# Designing a minibinder for a DUF4136 protein

An arginine, with its long greasy stem and positively charged tip, sits on a helix of the target, a DUF4136 domain-containing protein from Alphaproteobacteria. Such a residue offers a partner both nonpolar and charged chemistry. The partner here is a helical minibinder of 77 residues.

Target sequence: MIQKRLSLKPLLIIATAMVLSACTNTFRSDVATFHTLAPAKGEHVSIIPMDEAKRDSLEYRQYAAILGNHLRLEGYEQAGEGKPDLVVGFDVSINDGREKLSTRPSLNGPGFHGNLYWRHYWYHGYFWGAHDPFLEKTEIVARTVYNMTLTLEVRTPTGELLFEGRAETETRKKAIPEVVPLLAEALFTEFPGESGVTRRVKIDLDDTGR

Starting binder: SDENAAQMLQIITVRHKNLIRFAQEQGFGDEAARFEAEFAPLLGQALGTDDPARREELIDELEALVRRVKRFVLANQ

Computed backbone of the complex, before any changes:
Amino acid sequence: MIQKRLSLKPLLIIATAMVLSACTNTFRSDVATFHTLAPAKGEHVSIIPMDEAKRDSLEYRQYAAILGNHLRLEGYEQAGEGKPDLVVGFDVSINDGREKLSTRPSLNGPGFHGNLYWRHYWYHGYFWGAHDPFLEKTEIVARTVYNMTLTLEVRTPTGELLFEGRAETETRKKAIPEVVPLLAEALFTEFPGESGVTRRVKIDLDDTGR
Amino acid sequence: SDENAAQMLQIITVRHKNLIRFAQEQGFGDEAARFEAEFAPLLGQALGTDDPARREELIDELEALVRRVKRFVLANQ
Repeated sequence: MIQKRLSLKPLLIIATAMVLSACTNTFRSDVATFHTLAPAKGEHVSIIPMDEAKRDSLEYRQYAAILGNHLRLEGYEQAGEGKPDLVVGFDVSINDGREKLSTRPSLNGPGFHGNLYWRHYWYHGYFWGAHDPFLEKTEIVARTVYNMTLTLEVRTPTGELLFEGRAETETRKKAIPEVVPLLAEALFTEFPGESGVTRRVKIDLDDTGR
Repeated sequence: SDENAAQMLQIITVRHKNLIRFAQEQGFGDEAARFEAEFAPLLGQALGTDDPARREELIDELEALVRRVKRFVLANQ
């Protein structure tokens, strides 16, 4: 069984780790881009954090490497020690969280009992009442959710902005390192893309194993 | 390194699959099948080689193929 275990153990392990950071097997991100960037023609790029405090961060170096691999696929080259043709700035942020309200059936909810009350009420009239089953069947649940955002800017060495884009996702976990690869994939699904468009990107994590 | 090459191959694979899905949804199933037939053996060779220079060469070929698929999809929207 050559392809069983898929002979792709490293990729399977990476994909498995990414699934553990996603809710089901689908990752969703909203992506917005604005740009005047022409398709790549082998320009040499440098990739740096926008926040100067992160310049020495080993974590942000990993994020830069992930972004570099995506840019290479688009046709860019790493500048190395030479002068870059373009400077790519990035930032990763997560907000403080907000409560998201939803409703769910109560355990005291009359779902199955609601059918019995309706037949009883209809059959016996008002004498057996008069219960309003909907008053007890709903409860409001609050969950804290966070928005995680990957921001990317492409500039000339003199500072002219050619591309600005962001990919953001809603998450119940603060697992930034596990989510960044997915945000990067979403941002680069169509790069540089149509300027001024916001789109919802879905990545099927079960379907990415190879 | 081997981990960077694995990461790059994962990115290439996901991008290719998304482009193929888009081509299929636009009614270009036959063309998508031809692109898949070119992609699969190159990916298999890239995953199977222990030679870093050969792997990088195969990664370059896979990148070029993905760019060809992207150009096809964009030209036929």

Every structure and binding outcome described here is computed, not measured. Each trial mutates the parent sequence, meaning the best binder so far, and is compared with it. The starting binder has no reliably predicted position on the target.

## Trial 1: Asn4His and Arg15Tyr

Asn4His with Arg15Tyr is predicted to weaken binding. Both mutations put rings on the binder's first helix, and one removes a positive charge. Neither design docks convincingly, so contacts cannot explain the loss, and the pair is dropped.

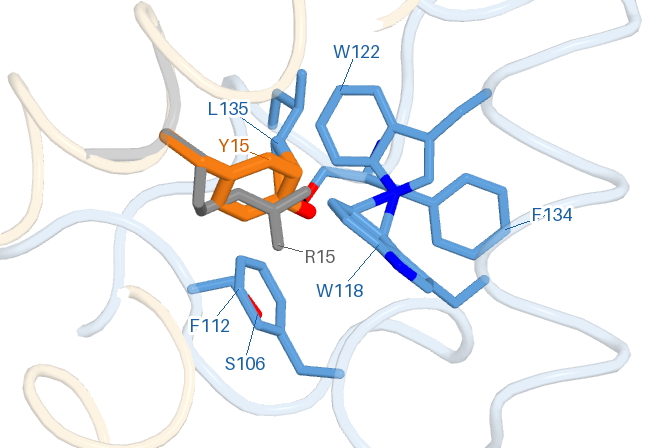
Arg15Tyr near target Phe112, Trp118 and Trp122, with the parent overlaid on the new pose (old side chain gray, new orange, target residues blue). In every panel, a dashed line is a polar contact in that particular model; only those that persist from model to model count as bonds in the text.

## Trial 2: Leu9Pro and Arg15Ser

Predicted binding weakens with Leu9Pro and Arg15Ser, so the parent sequence stays. Proline lacks the backbone hydrogen that a helix needs and may disturb the first helix, but the placement is uncertain and either mutation could be responsible.

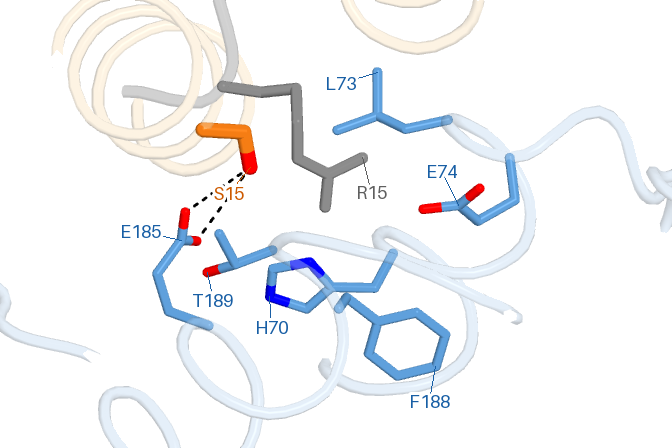
Arg15Ser among target His70, Leu73, Glu74 and Glu185.

## Trial 3: Gln10His and Asn18Ile

Gln10His and Asn18Ile leave predicted binding about the same. Trading two first-helix amides for a ring and a branched hydrocarbon produces no dependable interface, and neither mutation is kept.

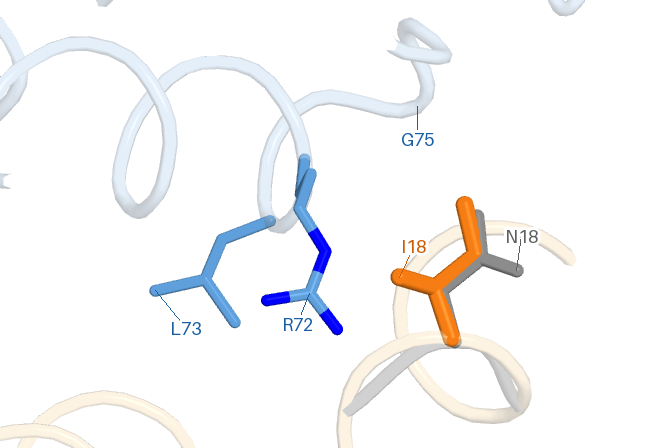
Asn18Ile near target Arg72, Leu73 and Gly75, with the parent overlaid on the new pose.

## Trial 4: Arg15Tyr and Glu63Gln

Combining Arg15Tyr with Glu63Gln is predicted to weaken binding. The binder loses a positive charge on its first helix and a negative one on its third. Its placement remains unresolved, leaving the cause open, and the parent sequence stands.

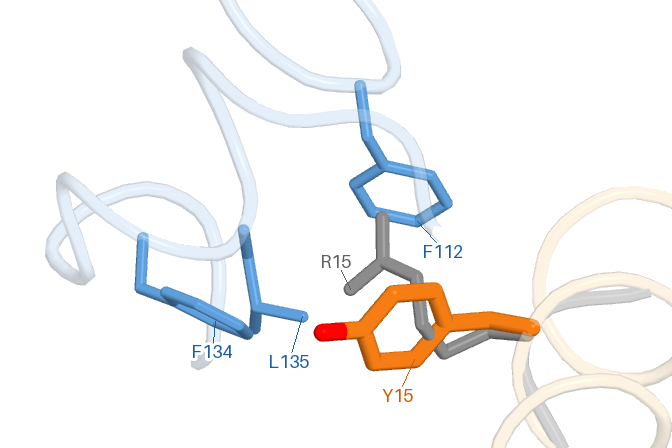
Arg15Tyr near target Phe112, Phe134 and Leu135, with the parent overlaid on the new pose.

## Trial 5: Asp60Trp and Arg67Phe

Asp60Trp and Arg67Phe are expected to weaken binding and are discarded. Large aromatics replace two charges on the third helix. Such rings can help when they find a surface to bury against, but no trustworthy interface emerges.

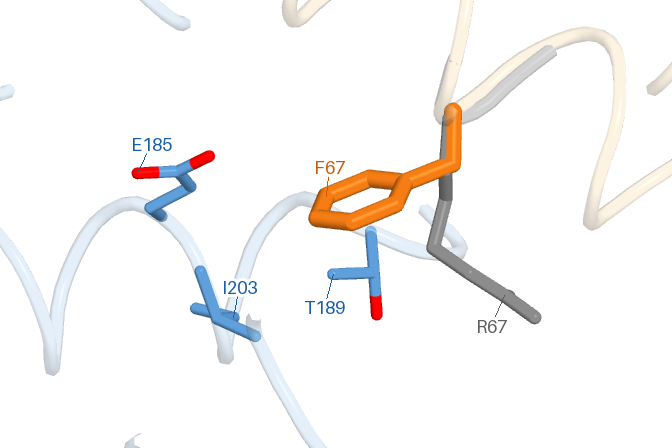
Arg67Phe near target Glu185, Thr189 and Ile203, with the parent overlaid on the new pose.

## Trial 6: Met8Tyr and Val66Ile

With Met8Tyr and Val66Ile, modelled binding weakens. The mutations add bulk to the first and third helices, respectively, but there are no reliable contacts to interpret. The parent sequence is unchanged.

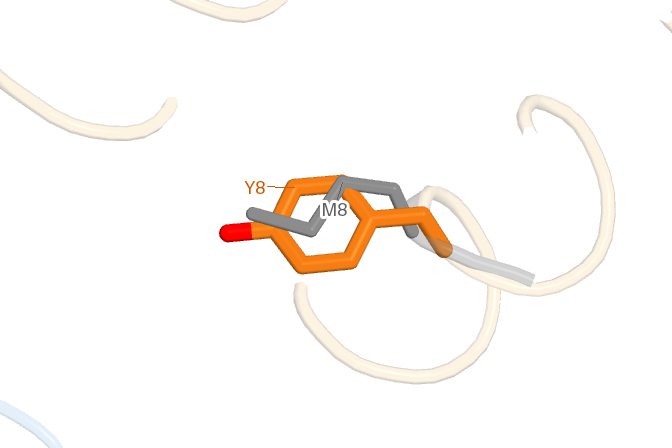
Met8Tyr with the parent overlaid on the new pose and no target residue close enough to draw.

## Trial 7: Asn18Glu and Arg67Tyr

The pairing of Asn18Glu and Arg67Tyr is predicted to weaken binding and is set aside. Both make the binder more negative, adding a first-helix acid and removing a third-helix base. Without a settled complex, the role of charge is unclear.

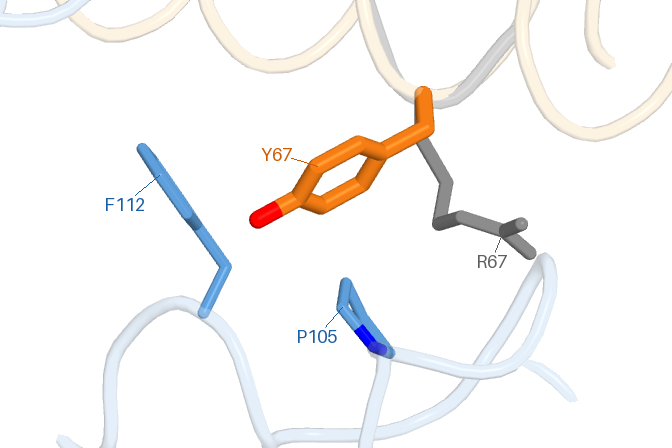
Arg67Tyr near target Pro105 and Phe112, with the parent overlaid on the new pose.

## Trial 8: Ile11Gln and Ile12Tyr

Ile11Gln and Ile12Tyr make little difference to predicted binding. This variant can be placed on the target, with Gln11 of its first helix against target Pro39 and its Tyr12 finding no lasting partner. A defined pose alone is thus no guarantee of improvement, and the parent sequence remains.

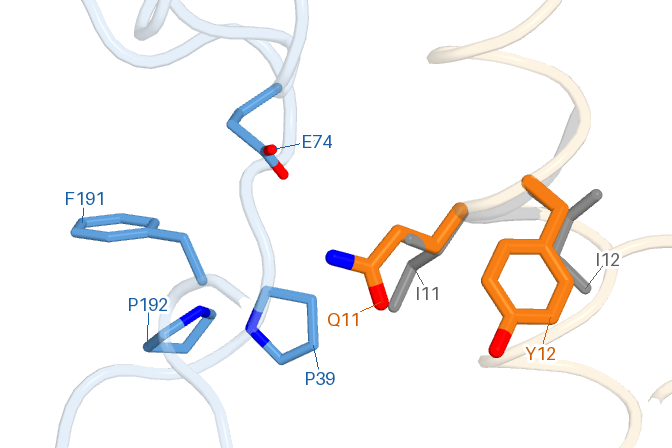
Ile11Gln and Ile12Tyr near target Pro39, Glu74 and Phe191, with the parent overlaid on the new pose.

## Trial 9: Asn4Ala and Thr13Ile

Asn4Ala with Thr13Ile is predicted to strengthen binding greatly, and the variant becomes the parent sequence. The binder now lies against the target helix bearing Arg72 and Leu73, and against the region around target Glu185.

Neither new residue touches the target consistently, so direct contacts do not explain the gain. Alanine and isoleucine both suit helices better than the residues they replace, and either or both may stabilize the first helix.

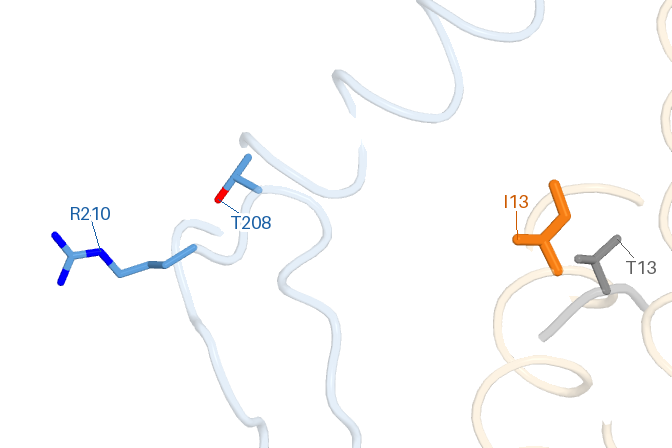
Thr13Ile with target Thr208 and Arg210.

## Trial 10: Met8Ala and Glu63Ala

Met8Ala and Glu63Ala are predicted to weaken binding sharply. In the parent, Met8 rests against target Asn69, Arg72 and Leu73, whereas Ala8 only grazes Asn69. Binder Glu63 lies against Arg72 and Leu73 and forms a salt bridge with the arginine, while Ala63 keeps just the Leu73 contact.

The binder shifts, separating its Lys17 from target Asp204 and breaking the hydrogen bond from its Arg67 to the target's Arg72 backbone. Alanine is probably too short to cover this helix, and both mutations are dropped.

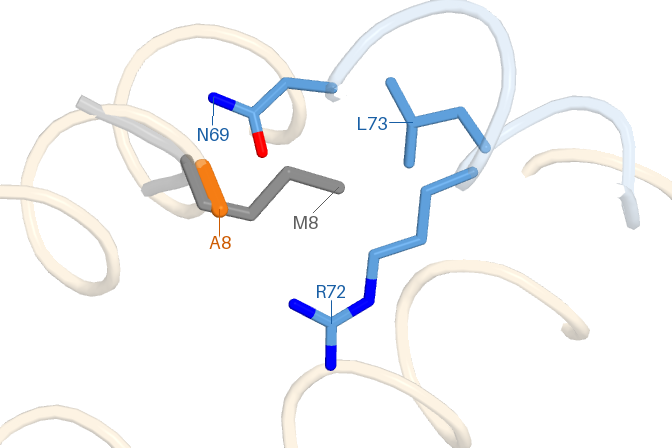
Met8Ala beside target Asn69, Arg72 and Leu73.

## Trial 11: Arg15Glu and Asn18Met

Introducing Arg15Glu and Asn18Met greatly weakens predicted binding. The parent's Arg15 forms salt bridges with target Glu74 and Glu185, hydrogen-bonds to His70 and the Phe188 backbone, and nestles against Leu73 and Thr189. Binder Asn18 touches target Ile203.

The variant has no dependable placement and is rejected. Repulsion between the new glutamate and the target's acids is a likely cause, though the methionine may contribute.

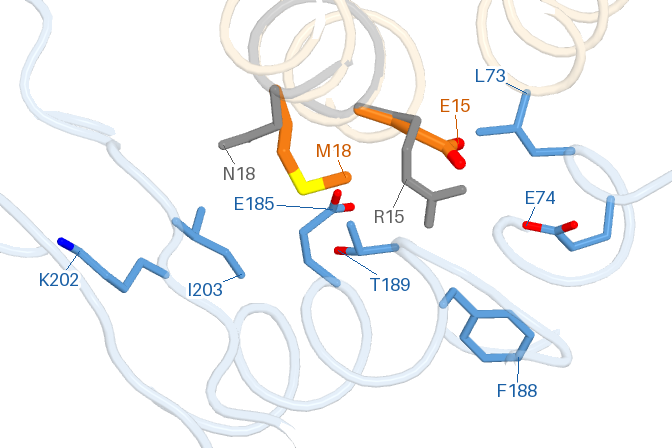
Arg15Glu and Asn18Met overlaid on the parent's pose, near target Glu74, Glu185 and Ile203.

## Trial 12: Val14Arg and Asp50Lys

Val14Arg plus Asp50Lys is expected to weaken binding severely and is not kept. The parent's Val14, on the first helix, touches target Glu185, and its loop residue Asp50 touches target Arg5. Arginine might seem a natural partner for Glu185, but the binder docks differently: its Arg14 hydrogen-bonds to the backbone of target Ala40, and its Lys50 has no stable contact.

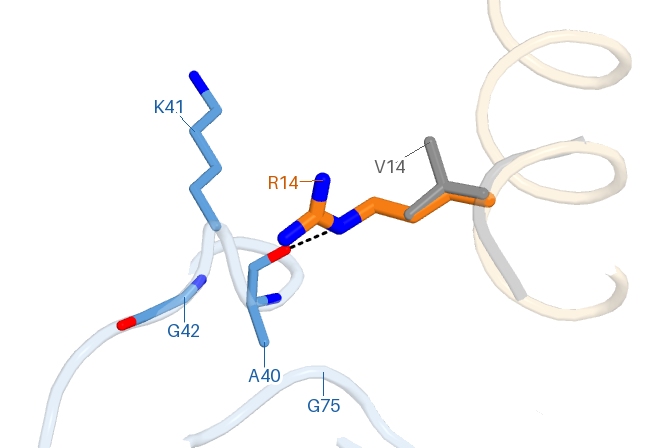
Val14Arg near target Ala40, Lys41 and Gly42, with the parent overlaid on the new pose.

## Trial 13: Met8Ser and Gly48Asn

With Met8Ser and Gly48Asn, predicted binding is far weaker, and the parent sequence stays. The variant loses its defined position. Small, polar serine probably cannot replace methionine across target Asn69, Arg72 and Leu73. Binder Gly48, on the second helix, only brushes target Arg5, but its replacement could also matter.

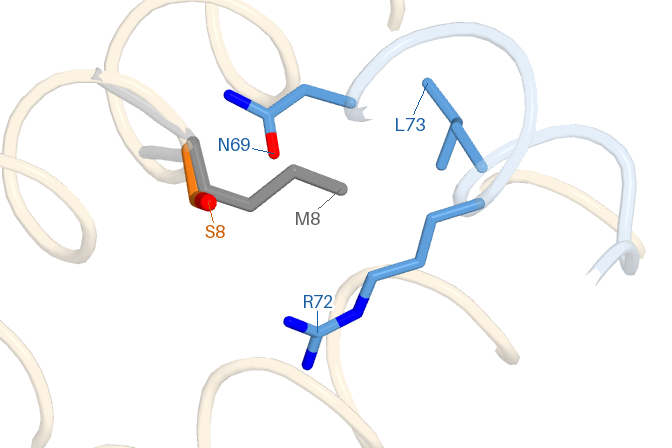
Met8Ser overlaid on the parent's pose, beside target Asn69, Arg72 and Leu73.

## Trial 14: Gln10Val and Arg55Tyr

Gln10Val and Arg55Tyr are predicted to weaken binding greatly and are discarded. Neither original residue, on the first and third helices respectively, holds a steady contact with the target, yet the variant no longer docks reliably. The contacts offer no explanation.

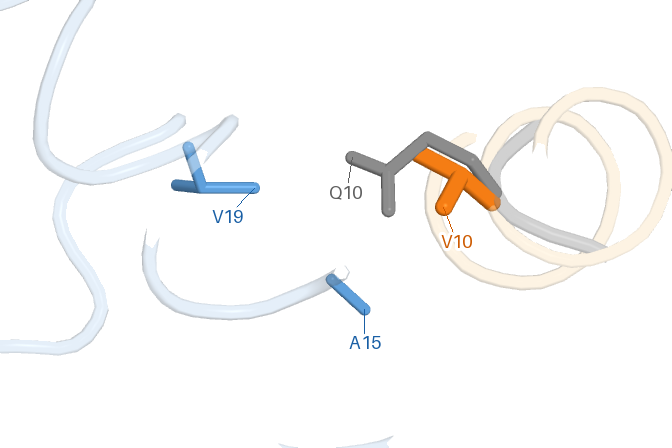
Gln10Val overlaid on the parent's pose, with target Ala15 and Val19.

## Trial 15: Ala4Asn and Glu63Met

Together, Ala4Asn and Glu63Met are predicted to strengthen binding by a wide margin, and both enter the parent sequence. The binder's restored Asn4 hydrogen-bonds to target Asn69, where alanine had no lasting contact. Its Met63 gives up the salt bridge to target Arg72 but still lies against Arg72 and Leu73, while its Met8 loses touch with Arg72.

Methionine may suit the leucine and the arginine's stem because it is longer than alanine and less polar than glutamate or glutamine. The new hydrogen bond could equally account for the gain.

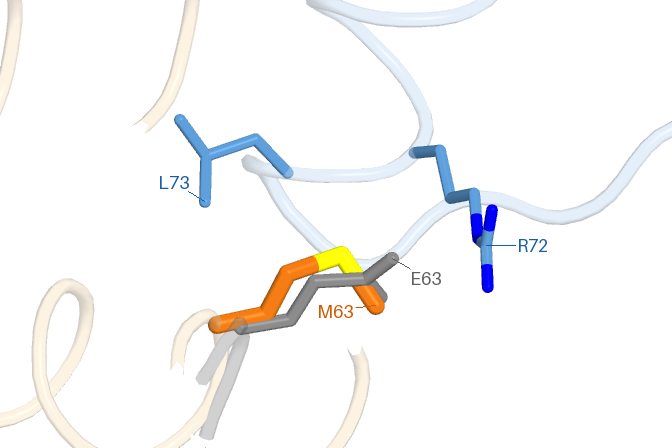
Glu63Met against target Arg72 and Leu73.

## Trial 16: Asn4Thr and Ile11Lys

Modelled binding weakens steeply with Asn4Thr and Ile11Lys, so neither is kept. Binder Asn4's hydrogen bond to target Asn69 disappears, as does binder Ile11's packing against target Asn69 and His70. The binder adopts another pose, in which neither new residue engages steadily. Losing either interaction might unseat the first helix.

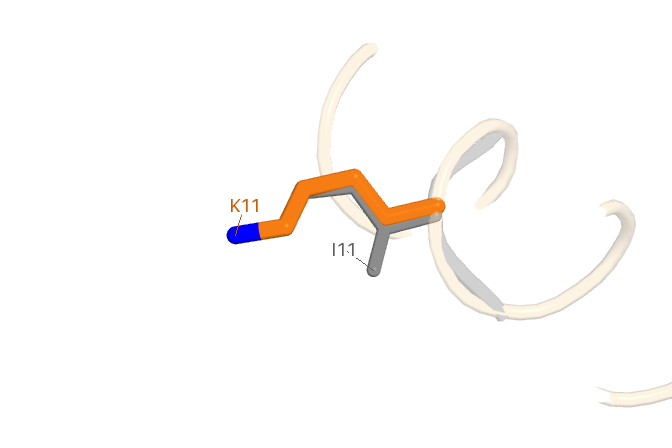
Ile11Lys with the parent overlaid on the new pose and no target residue close enough to draw.

## Trial 17: Lys17Asn and Asn18Ile

Lys17Asn with Asn18Ile leaves predicted binding essentially unchanged, and the parent sequence is retained. Binder Lys17 touches target Asp204 and hydrogen-bonds to the Asp206 backbone, whereas Asn17 makes both kinds of contact with target Asp207.

Binder Ile18 stays against target Ile203 and adds Glu185, but loses asparagine's hydrogen bond to the Asp204 backbone. Meanwhile, binder Arg21 exchanges a hydrogen bond to the target's Lys202 backbone for a salt bridge with Asp204. Gains and losses appear to cancel.

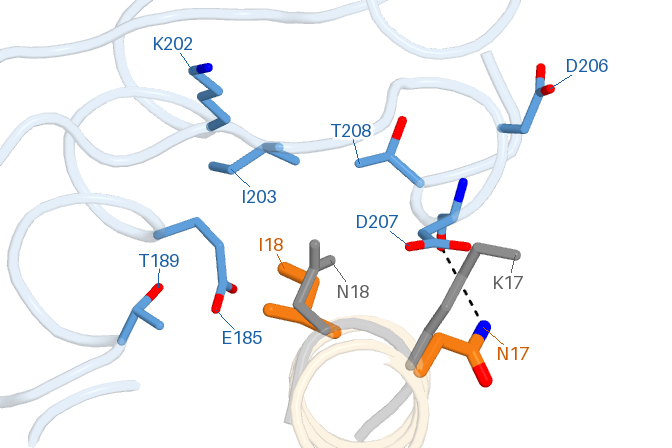
Lys17Asn and Asn18Ile near target Glu185, Ile203, Asp206 and Asp207.

## Trial 18: Met8Ile and Arg67Gly

Met8Ile and Arg67Gly are predicted to weaken binding and are dropped. Binder Ile8 still touches target Asn69 but swaps Leu73 for Arg72. Binder Gly67 loses arginine's hydrogen bonds to the backbone of target Arg72 and Leu73, and glycine may also loosen the third helix. Either mutation could explain the decline.

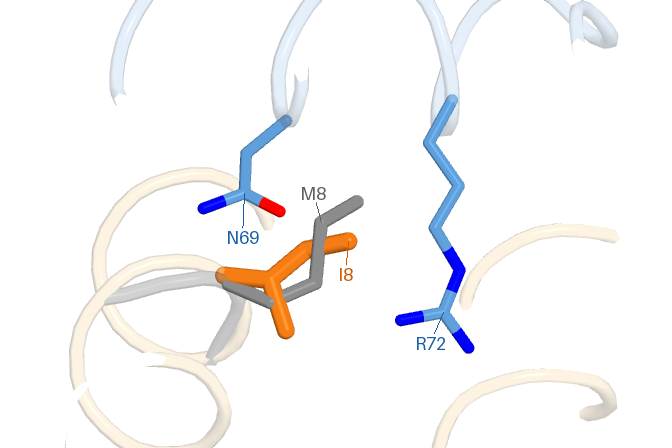
Met8Ile beside target Asn69 and Arg72, with the parent overlaid on the new pose.

## What this target wants from a binder

The best design is the one from trial 15: SDENAAQMLQIIIVRHKNLIRFAQEQGFGDEAARFEAEFAPLLGQALGTDDPARREELIDELMALVRRVKRFVLANQ

It differs from the start only by Thr13Ile and Glu63Met, yet has a confidently modelled interface and is predicted to bind far more strongly.

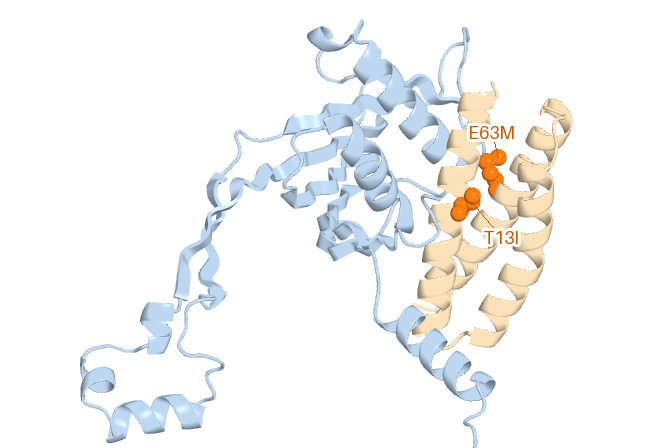
The final complex, with the target pale blue, the binder pale orange, and Thr13Ile and Glu63Met as orange spheres.

The predictions favor a binder that engages through its first and third helices, although the paired mutations make each single-position preference an inference. On the first helix, they favor Arg15 between target Glu74 and Glu185, nonpolar Met8 and Ile11 along target Asn69, His70 and Leu73, and Val14 against target Glu185. The binder's amides Asn4 and Gln7 hydrogen-bond to target Asn69, and its Ile13 may help indirectly. Binder positions 17 and 18 tolerate some change.

On the third helix, the favored design lays a long nonpolar side chain, Met63, across target Arg72 and Leu73, while binder Glu56 and Asp60 pair with the arginine's charge. Binder Val66 also covers target Leu73, binder Arg67 donates hydrogen bonds to the target backbone there, and binder Lys70 forms a salt bridge with target Glu74.

The predictions argue against replacing the binder's Met8, Arg15 or Arg67, since every variant that does so fares worse. They also suggest avoiding proline or glycine within the contacting helices, and positive charges at the binder's nonpolar positions 11 and 14.